# A minibinder against a Desulfonema PIN domain protein

Our target is a PIN domain-containing protein from Desulfonema.

Target sequence: MNNNMENYLLDTNHCIYVINGIDKKTSRKTETEHKVIKKIKTIQSEIFISEVTLGELYFGAANSNRKEYNLKRIELFKQIIMPVTIDEDIWRLFGETKAMLRKRGKSIADMDLLIACTSRIFGFILVTNDKDFDVLPDDFLKENWAE

Starting minibinder: KKISKKEKEKDKKEREKKNKKIEKKIEKLQKEAVKLYLEAFDLVEEGAESDDDDDDDDELFEAIEELGEVLKKIQKPALKLLREKKRLEQEAKQ

Every structure we discuss, and every effect on binding, comes from computation rather than experiment.

## L38H+A40L

Predicted affinity for the L38H+A40L variant goes up. In the binder's first helix, Leu38 rests against target Lys41; histidine instead hydrogen-bonds to the backbone of target Lys41 and Ile43. Binder Ala40 only grazes target Ile80, whereas leucine reaches both Ile80 and Gln79. Either the polar anchoring or the extra burial could explain the gain. We carry both mutations forward, and this becomes our incumbent, the best design so far.

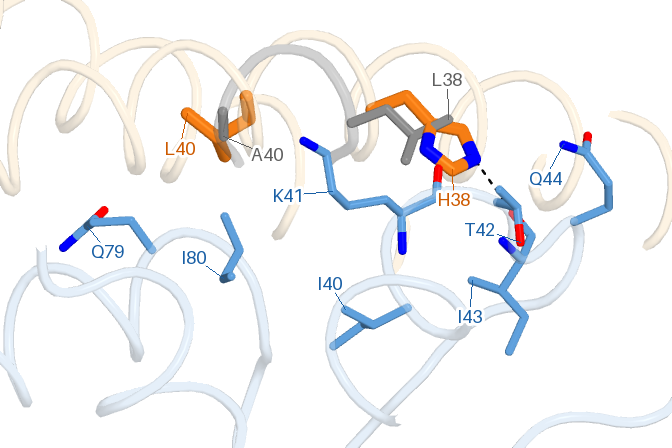
L38H+A40L beside target Lys41, Ile43, Gln79 and Ile80, with old side chains gray, new ones orange and target residues blue. Throughout, dashed lines are the polar contacts of just the one model drawn; the text counts only contacts that most of the models share.

## Q30F+A33R

The predicted effect of Q30F+A33R on target engagement is a large drop from the incumbent. Earlier in that helix, binder Gln30 hydrogen-bonds to target Asn7, which phenylalanine can only lean against. Arginine replaces the small Ala33 and forms a salt bridge with target Glu46, yet binder Tyr37 loses its bond to the backbone of target Ile40. Perhaps the added bulk disturbs how the helix sits.

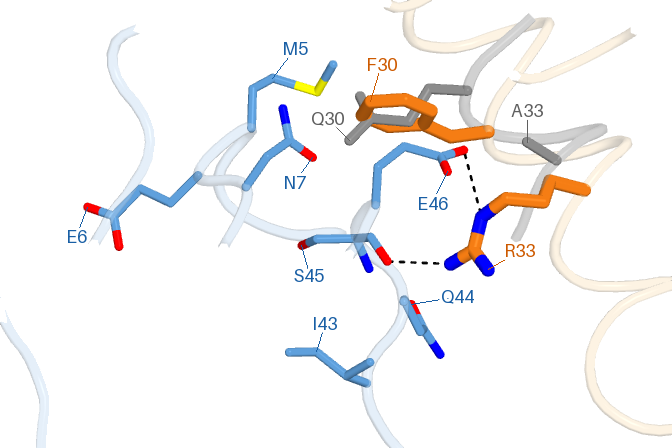
Q30F+A33R near target Met5, Asn7 and Glu46.

## Q30I+A33M

The Q30I+A33M variant probably binds much less strongly. Isoleucine gives up the hydrogen bond to target Asn7 and touches Ser45, while methionine lies against target Glu46 as alanine does. Binder Tyr37 again loses its backbone bond. We may be seeing a need for glutamine at 30, a size limit at 33, or both.

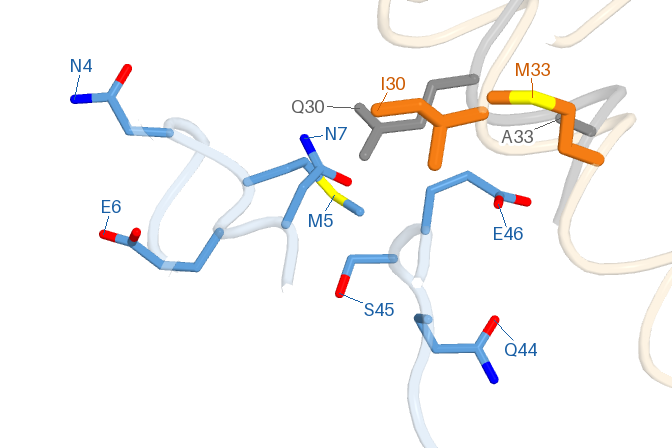
Q30I+A33M near target Asn7, Ser45 and Glu46.

## E45L+L79A+R83M

With E45L+L79A+R83M, the binder's modelled hold on the target loosens sharply. Binder Glu45 loses its salt bridge to target Lys41. On the second helix, Leu79 covers the target's hydrophobic Phe48, Met82, Phe122 and Phe124, which alanine hardly reaches. Methionine cannot keep binder Arg83's salt bridges to target Asp87 and Asp89. Any of these losses could be costly.

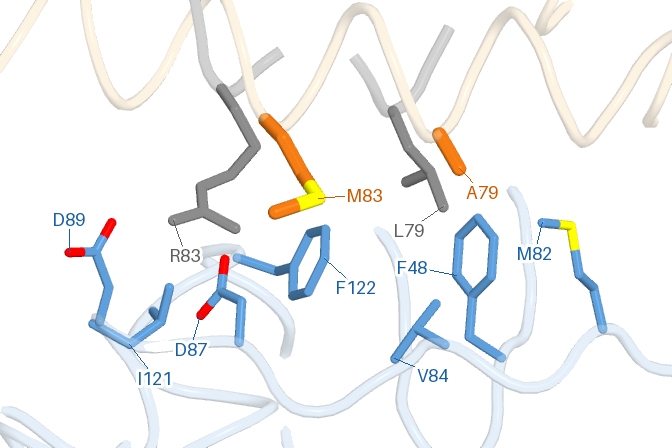
R83M and L79A with target Phe48, Met82, Asp87, Asp89 and Phe122.

## E27L+E65L+K76I

Predicted affinity for E27L+E65L+K76I stays about the same. Two binder glutamates with little or no contact become leucines, with Leu27 meeting target Asn4 and Leu65 meeting target Glu75 and Gln79. Isoleucine at 76 touches target Met82 just as lysine does. Hydrophobic groups laid against polar neighbours seem to offer little, and we keep the incumbent.

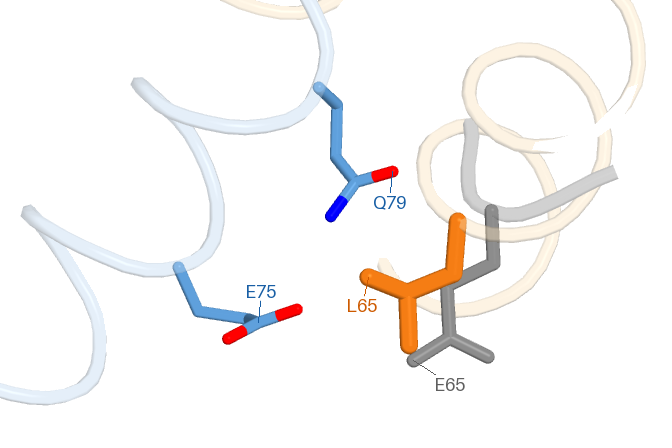
E65L beside target Glu75 and Gln79.

## L40Q+F61L+K86R

For L40Q+F61L+K86R, computed engagement is comparable to the incumbent's. Binder Gln40 keeps leucine's contact with target Ile80 and bonds to the Gln79 backbone. Leucine at 61 meets target Leu76 as phenylalanine does. Replacing the loosely engaged Lys86, arginine bonds to the backbone of target Ile121 but brings its positive charge near Arg120. Gains and costs may cancel, and we keep none of these.

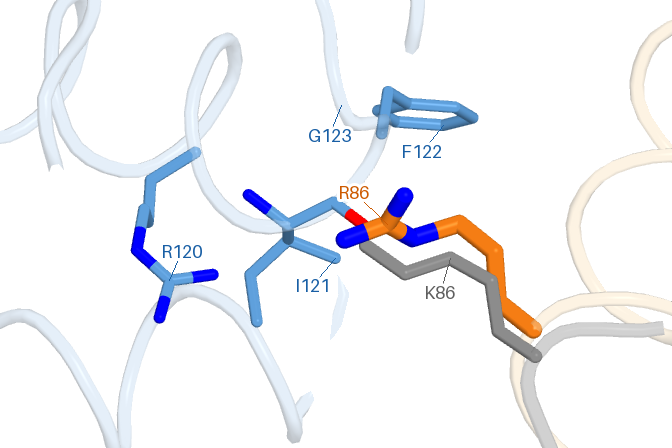
K86R alongside target Arg120, Ile121 and Phe122.

## E27K+H38K+E49Q

The E27K+H38K+E49Q variant probably binds about as strongly as the incumbent, which stays. Binder Lys27 picks up target Asn3 and Met5, and Gln49 trades contact with target Lys24 for a bond to the Ile22 backbone. Notice that lysine at 38 reproduces histidine's bonds to the backbone of target Lys41 and Ile43. That suggests a hydrogen-bond donor matters more here than a ring.

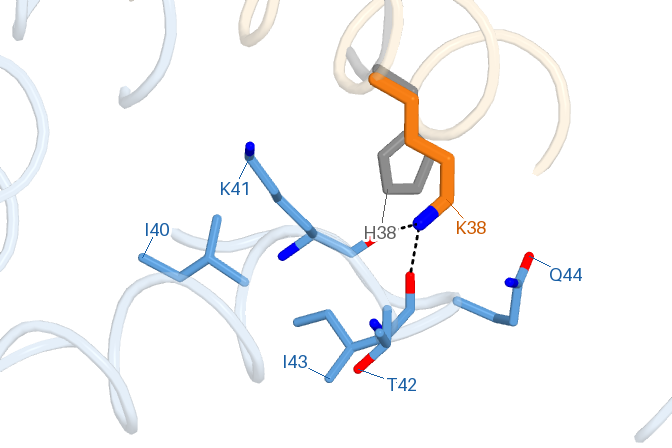
H38K beside target Lys41, Thr42 and Ile43.

## A48N+Q75K+R83F

With A48N+Q75K+R83F, the predicted hold weakens greatly. Binder Asn48 reaches target Ile22 and Asp23, which alanine only brushes. Lysine at 75 loses glutamine's hydrogen bond to target Glu46 and its contact with Phe48, bonding to the Ile47 backbone instead. Phenylalanine at 83 retains target Phe122 but forfeits the salt bridges to Asp87 and Asp89. Those lost polar partnerships are plausible causes.

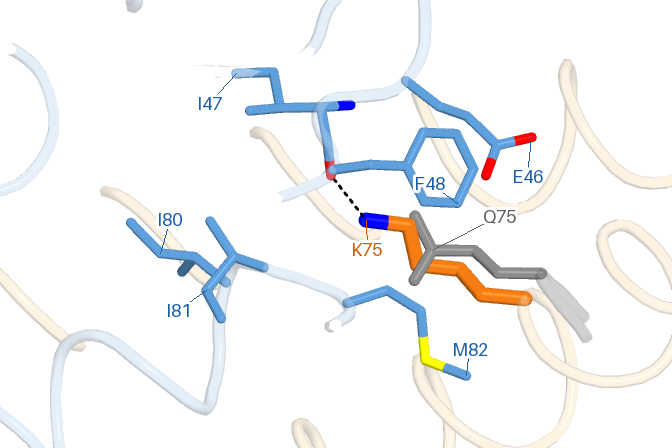
Q75K among target Glu46, Ile47, Phe48 and Met82.

## A48L+L82F+K86T

Predicted affinity for A48L+L82F+K86T rises. Binder Leu48 fills space that alanine leaves open among target Ile22, Asp23, Arg73 and Leu76. At binder position 82, leucine's contact with target Phe122 gives way to an aromatic ring against Phe48 and Phe124. Thr86 bonds to the backbone of target Phe122 and Gly123, which lysine scarcely touches. The binder's loop also engages target Lys25. Closer fit at both ends of the interface probably helps, though we cannot divide the credit. All three mutations join the incumbent.

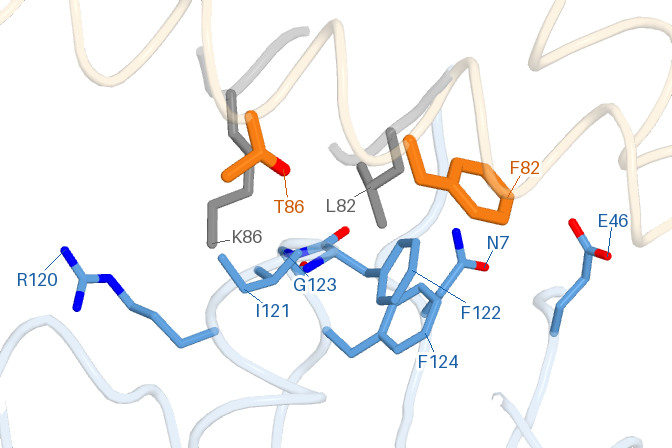
K86T and L82F near target Phe48, Phe122, Gly123 and Phe124, with the old binder laid onto the new pose.

## F41T+K85R

The computed effect of F41T+K85R leaves engagement close to the incumbent's. Binder Phe41 sits among target Ile22, Ile40, Lys41 and Ile80, while threonine merely skims Ile80. Position 85 is marginal with either lysine or arginine. We might expect a penalty for removing that ring, and the contacts don't explain its absence. The incumbent stands.

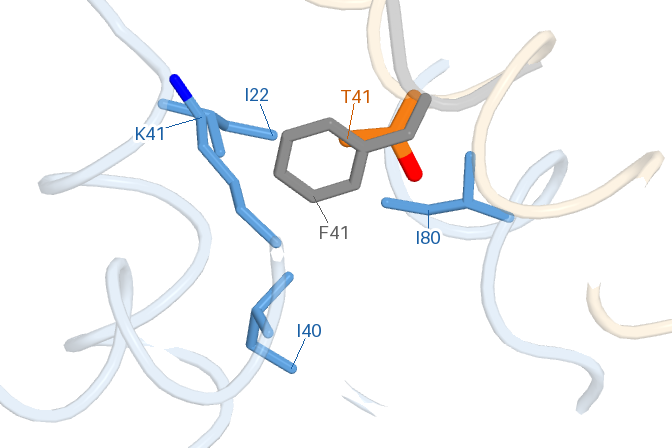
F41T facing target Ile22, Ile40, Lys41 and Ile80.

## A33S+Y37M

The A33S+Y37M variant probably binds about as tightly. Serine stays close to alanine's size and hydrogen-bonds to target Glu46. Methionine loses tyrosine's bond to the backbone of target Ile40 and its contacts with Ile43 and Ile80, settling against Ile47. Binder His38 now bonds to that Ile40 backbone, perhaps compensating. Neither mutation is kept.

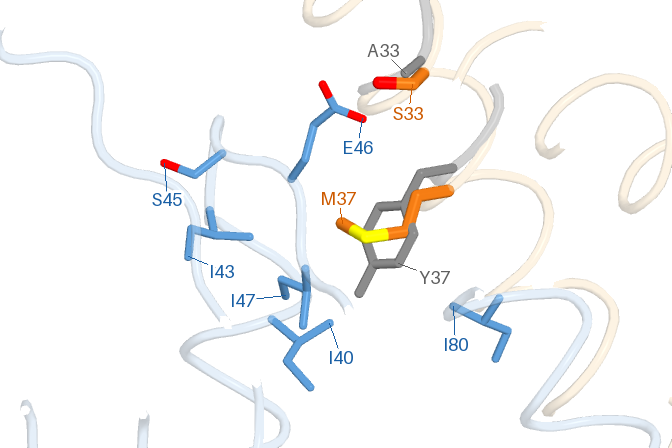
Y37M and A33S near target Ile40, Glu46 and Ile47.

## F41T+L71K

With F41T+L71K, the modelled hold is essentially unchanged. Threonine again gives up most of binder Phe41's contacts. Lysine at 71 preserves leucine's contact with target Ile80 and adds bonds to the backbone of Gln79 and Ile80. Seeing threonine tolerated with a different partner suggests the ring at 41 is dispensable. We stay with the incumbent.

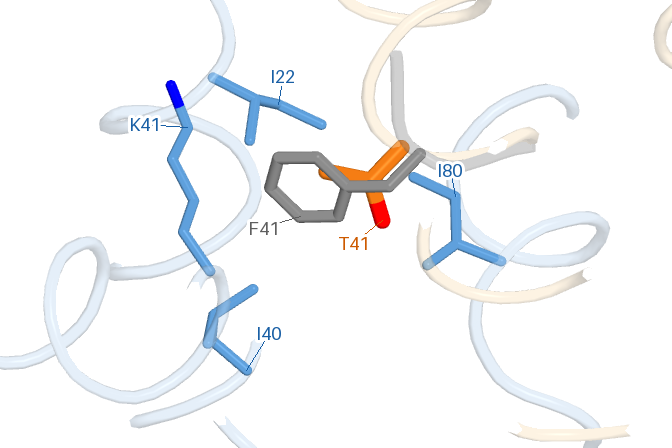
F41T with target Ile22, Ile40, Lys41 and Ile80.

## D51Q+I64H+F82M

Predicted affinity for D51Q+I64H+F82M goes down. In the binder's loop, neutral Gln51 loses aspartate's salt bridge to target Lys25. His64 largely abandons isoleucine's contacts with target Leu76 and Gln79. Methionine at binder position 82 keeps target Phe124 but lets go of Phe48. Each mutation removes something, so the cost may be shared.

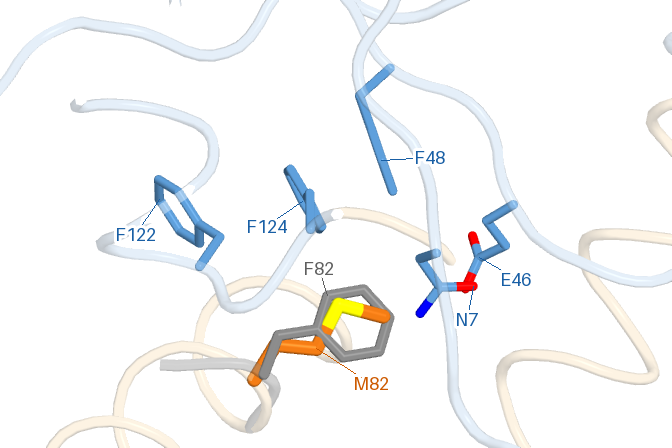
F82M near target Phe48, Phe122 and Phe124.

## A33L+V34A

For A33L+V34A, predicted engagement falls far below the incumbent's. Binder Leu33 still touches target Glu46, but Ala34 is too short to keep valine's fit against target Gln44 and Ser45. Binder Gln30 loses Glu46, and Tyr37 loses its backbone bond. Arginine, methionine and leucine at 33 all accompany steep declines while serine does not, which suggests limited room, although each comes with another mutation.

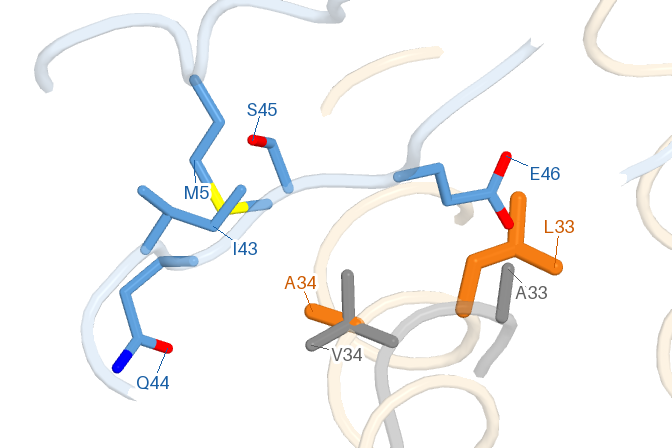
V34A and A33L beside target Gln44, Ser45 and Glu46.

## F41N+L79K

The F41N+L79K variant probably binds far more weakly. The complex cannot be modelled reliably, so we have no new contacts to read. Both mutations replace hydrophobic binder side chains with polar ones. Since position 41 tolerates threonine, suspicion falls more on Lys79, which would bring a charge to the oily patch around target Phe48, Met82 and Phe122.

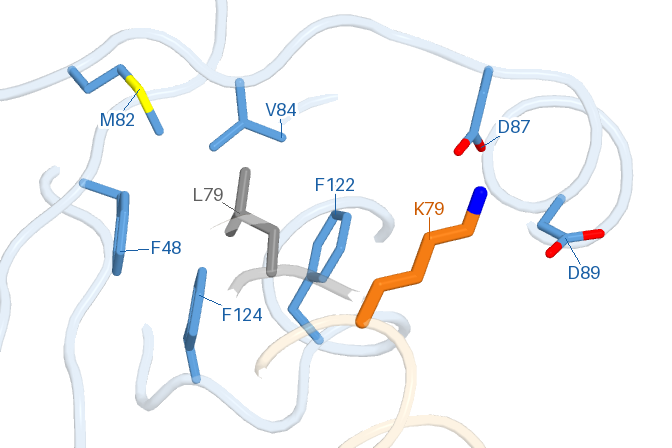
L79K near target Phe48, Met82, Phe122 and Phe124, with the variant laid onto the earlier design's pose.

## Q30V+R83K

With Q30V+R83K, the computed hold loosens markedly. Binder Val30 touches target Glu46 but cannot make glutamine's bond to Asn7. Lys83 preserves arginine's salt bridges to target Asp87 and Asp89, yet the binder moves on the target. The missing bond at 30 is a reasonable suspect, though lysine may also be an imperfect substitute for arginine's broad, flat charged group.

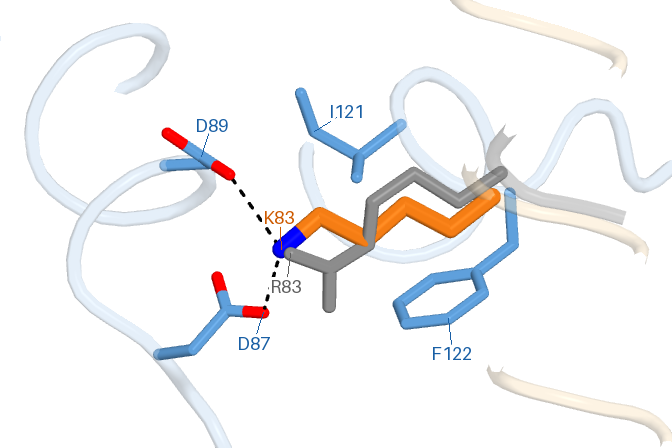
R83K with target Asp87, Asp89, Ile121 and Phe122.

## E27V+D52Q+L79W

Predicted affinity for E27V+D52Q+L79W drops steeply. Binder Val27 gains target Met5 where glutamate contributes little, and Gln52 loses aspartate's salt bridge to target Lys72. Tryptophan at 79 retains only target Phe48 from leucine's broad patch, and binder Gln30 loses its bond to Asn7. Together with the alanine and lysine variants, this suggests position 79 needs the right size as well as hydrophobicity.

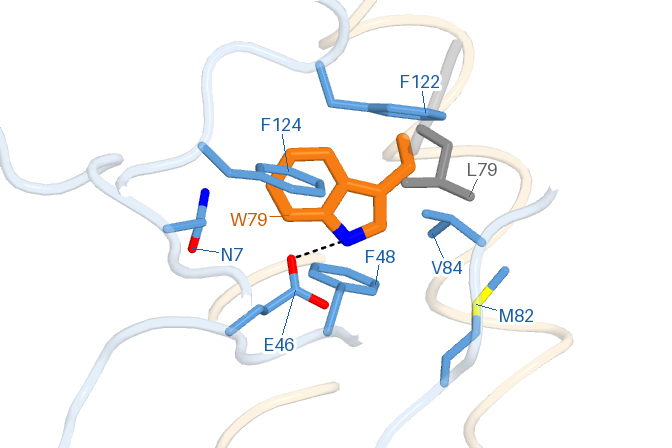
L79W among target Phe48, Met82, Val84, Phe122 and Phe124.

## F41P+Q75R

The predicted effect of F41P+Q75R is greatly reduced engagement. Binder Pro41 still touches target Ile40 and Lys41 but loses Ile22 and Ile80, and proline tends to distort a helix. Arginine at 75 abandons glutamine's partners, target Glu46 and Phe48, for the Pro83 backbone. The binder settles differently, and either mutation could be responsible.

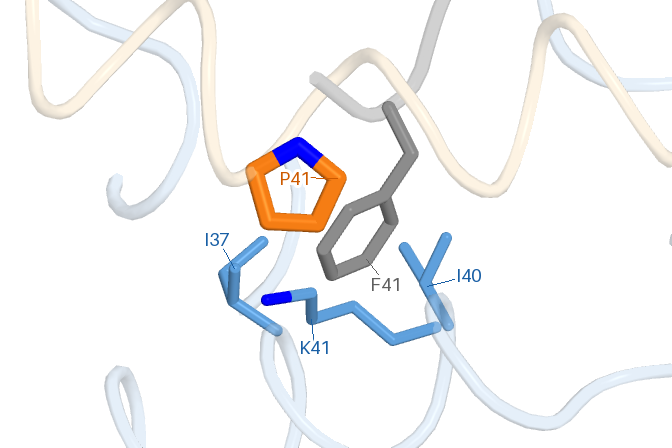
F41P near target Ile37, Ile40 and Lys41, with the old binder laid onto the new pose.

## What this target wants

Our best design carries L38H+A40L+A48L+L82F+K86T. It is predicted to bind far better than the start, with a confidently modelled interface.

Final sequence: KKISKKEKEKDKKEREKKNKKIEKKIEKLQKEAVKLYHELFDLVEEGLESDDDDDDDDELFEAIEELGEVLKKIQKPALKLFREKTRLEQEAKQ

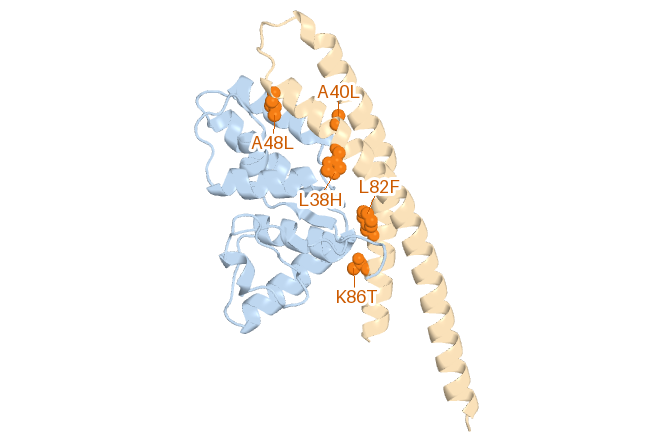
The whole final complex, with the target pale blue, the binder pale orange and side chains that differ from the start as orange spheres.

Because mutations come in groups, our position-by-position preferences are inferences. On the binder's second helix, the predictions favor leucine at 79 and an aromatic ring at 82 against the target's patch around Phe48 and Phe124. Around these, they favor Gln75 bonding to target Glu46, Arg83 pairing with target Asp87 and Asp89, and Thr86 bonding to nearby target backbone.

On the first helix, they favor Gln30 for target Asn7, a small residue at 33, valine at 34 and a donor to target backbone at 38. Leucine suits 40, as does glutamine, and leucine at 48 fills the space by target Ile22 and Leu76. Binder Glu45, Asp51 and Asp52 look worth keeping for target Lys41, Lys25 and Lys72, as does Ile64 for target Leu76. Binder positions 37 and 41 allow more latitude than their contacts suggest.

The predictions warn against hydrophobic replacements at 30, bulk at 33, proline in the first helix, positive charge at 75, and shrinking, enlarging or charging Leu79 or replacing Arg83. Extra contacts at the polar margins, such as 27 and 65, bring no evident predicted gain.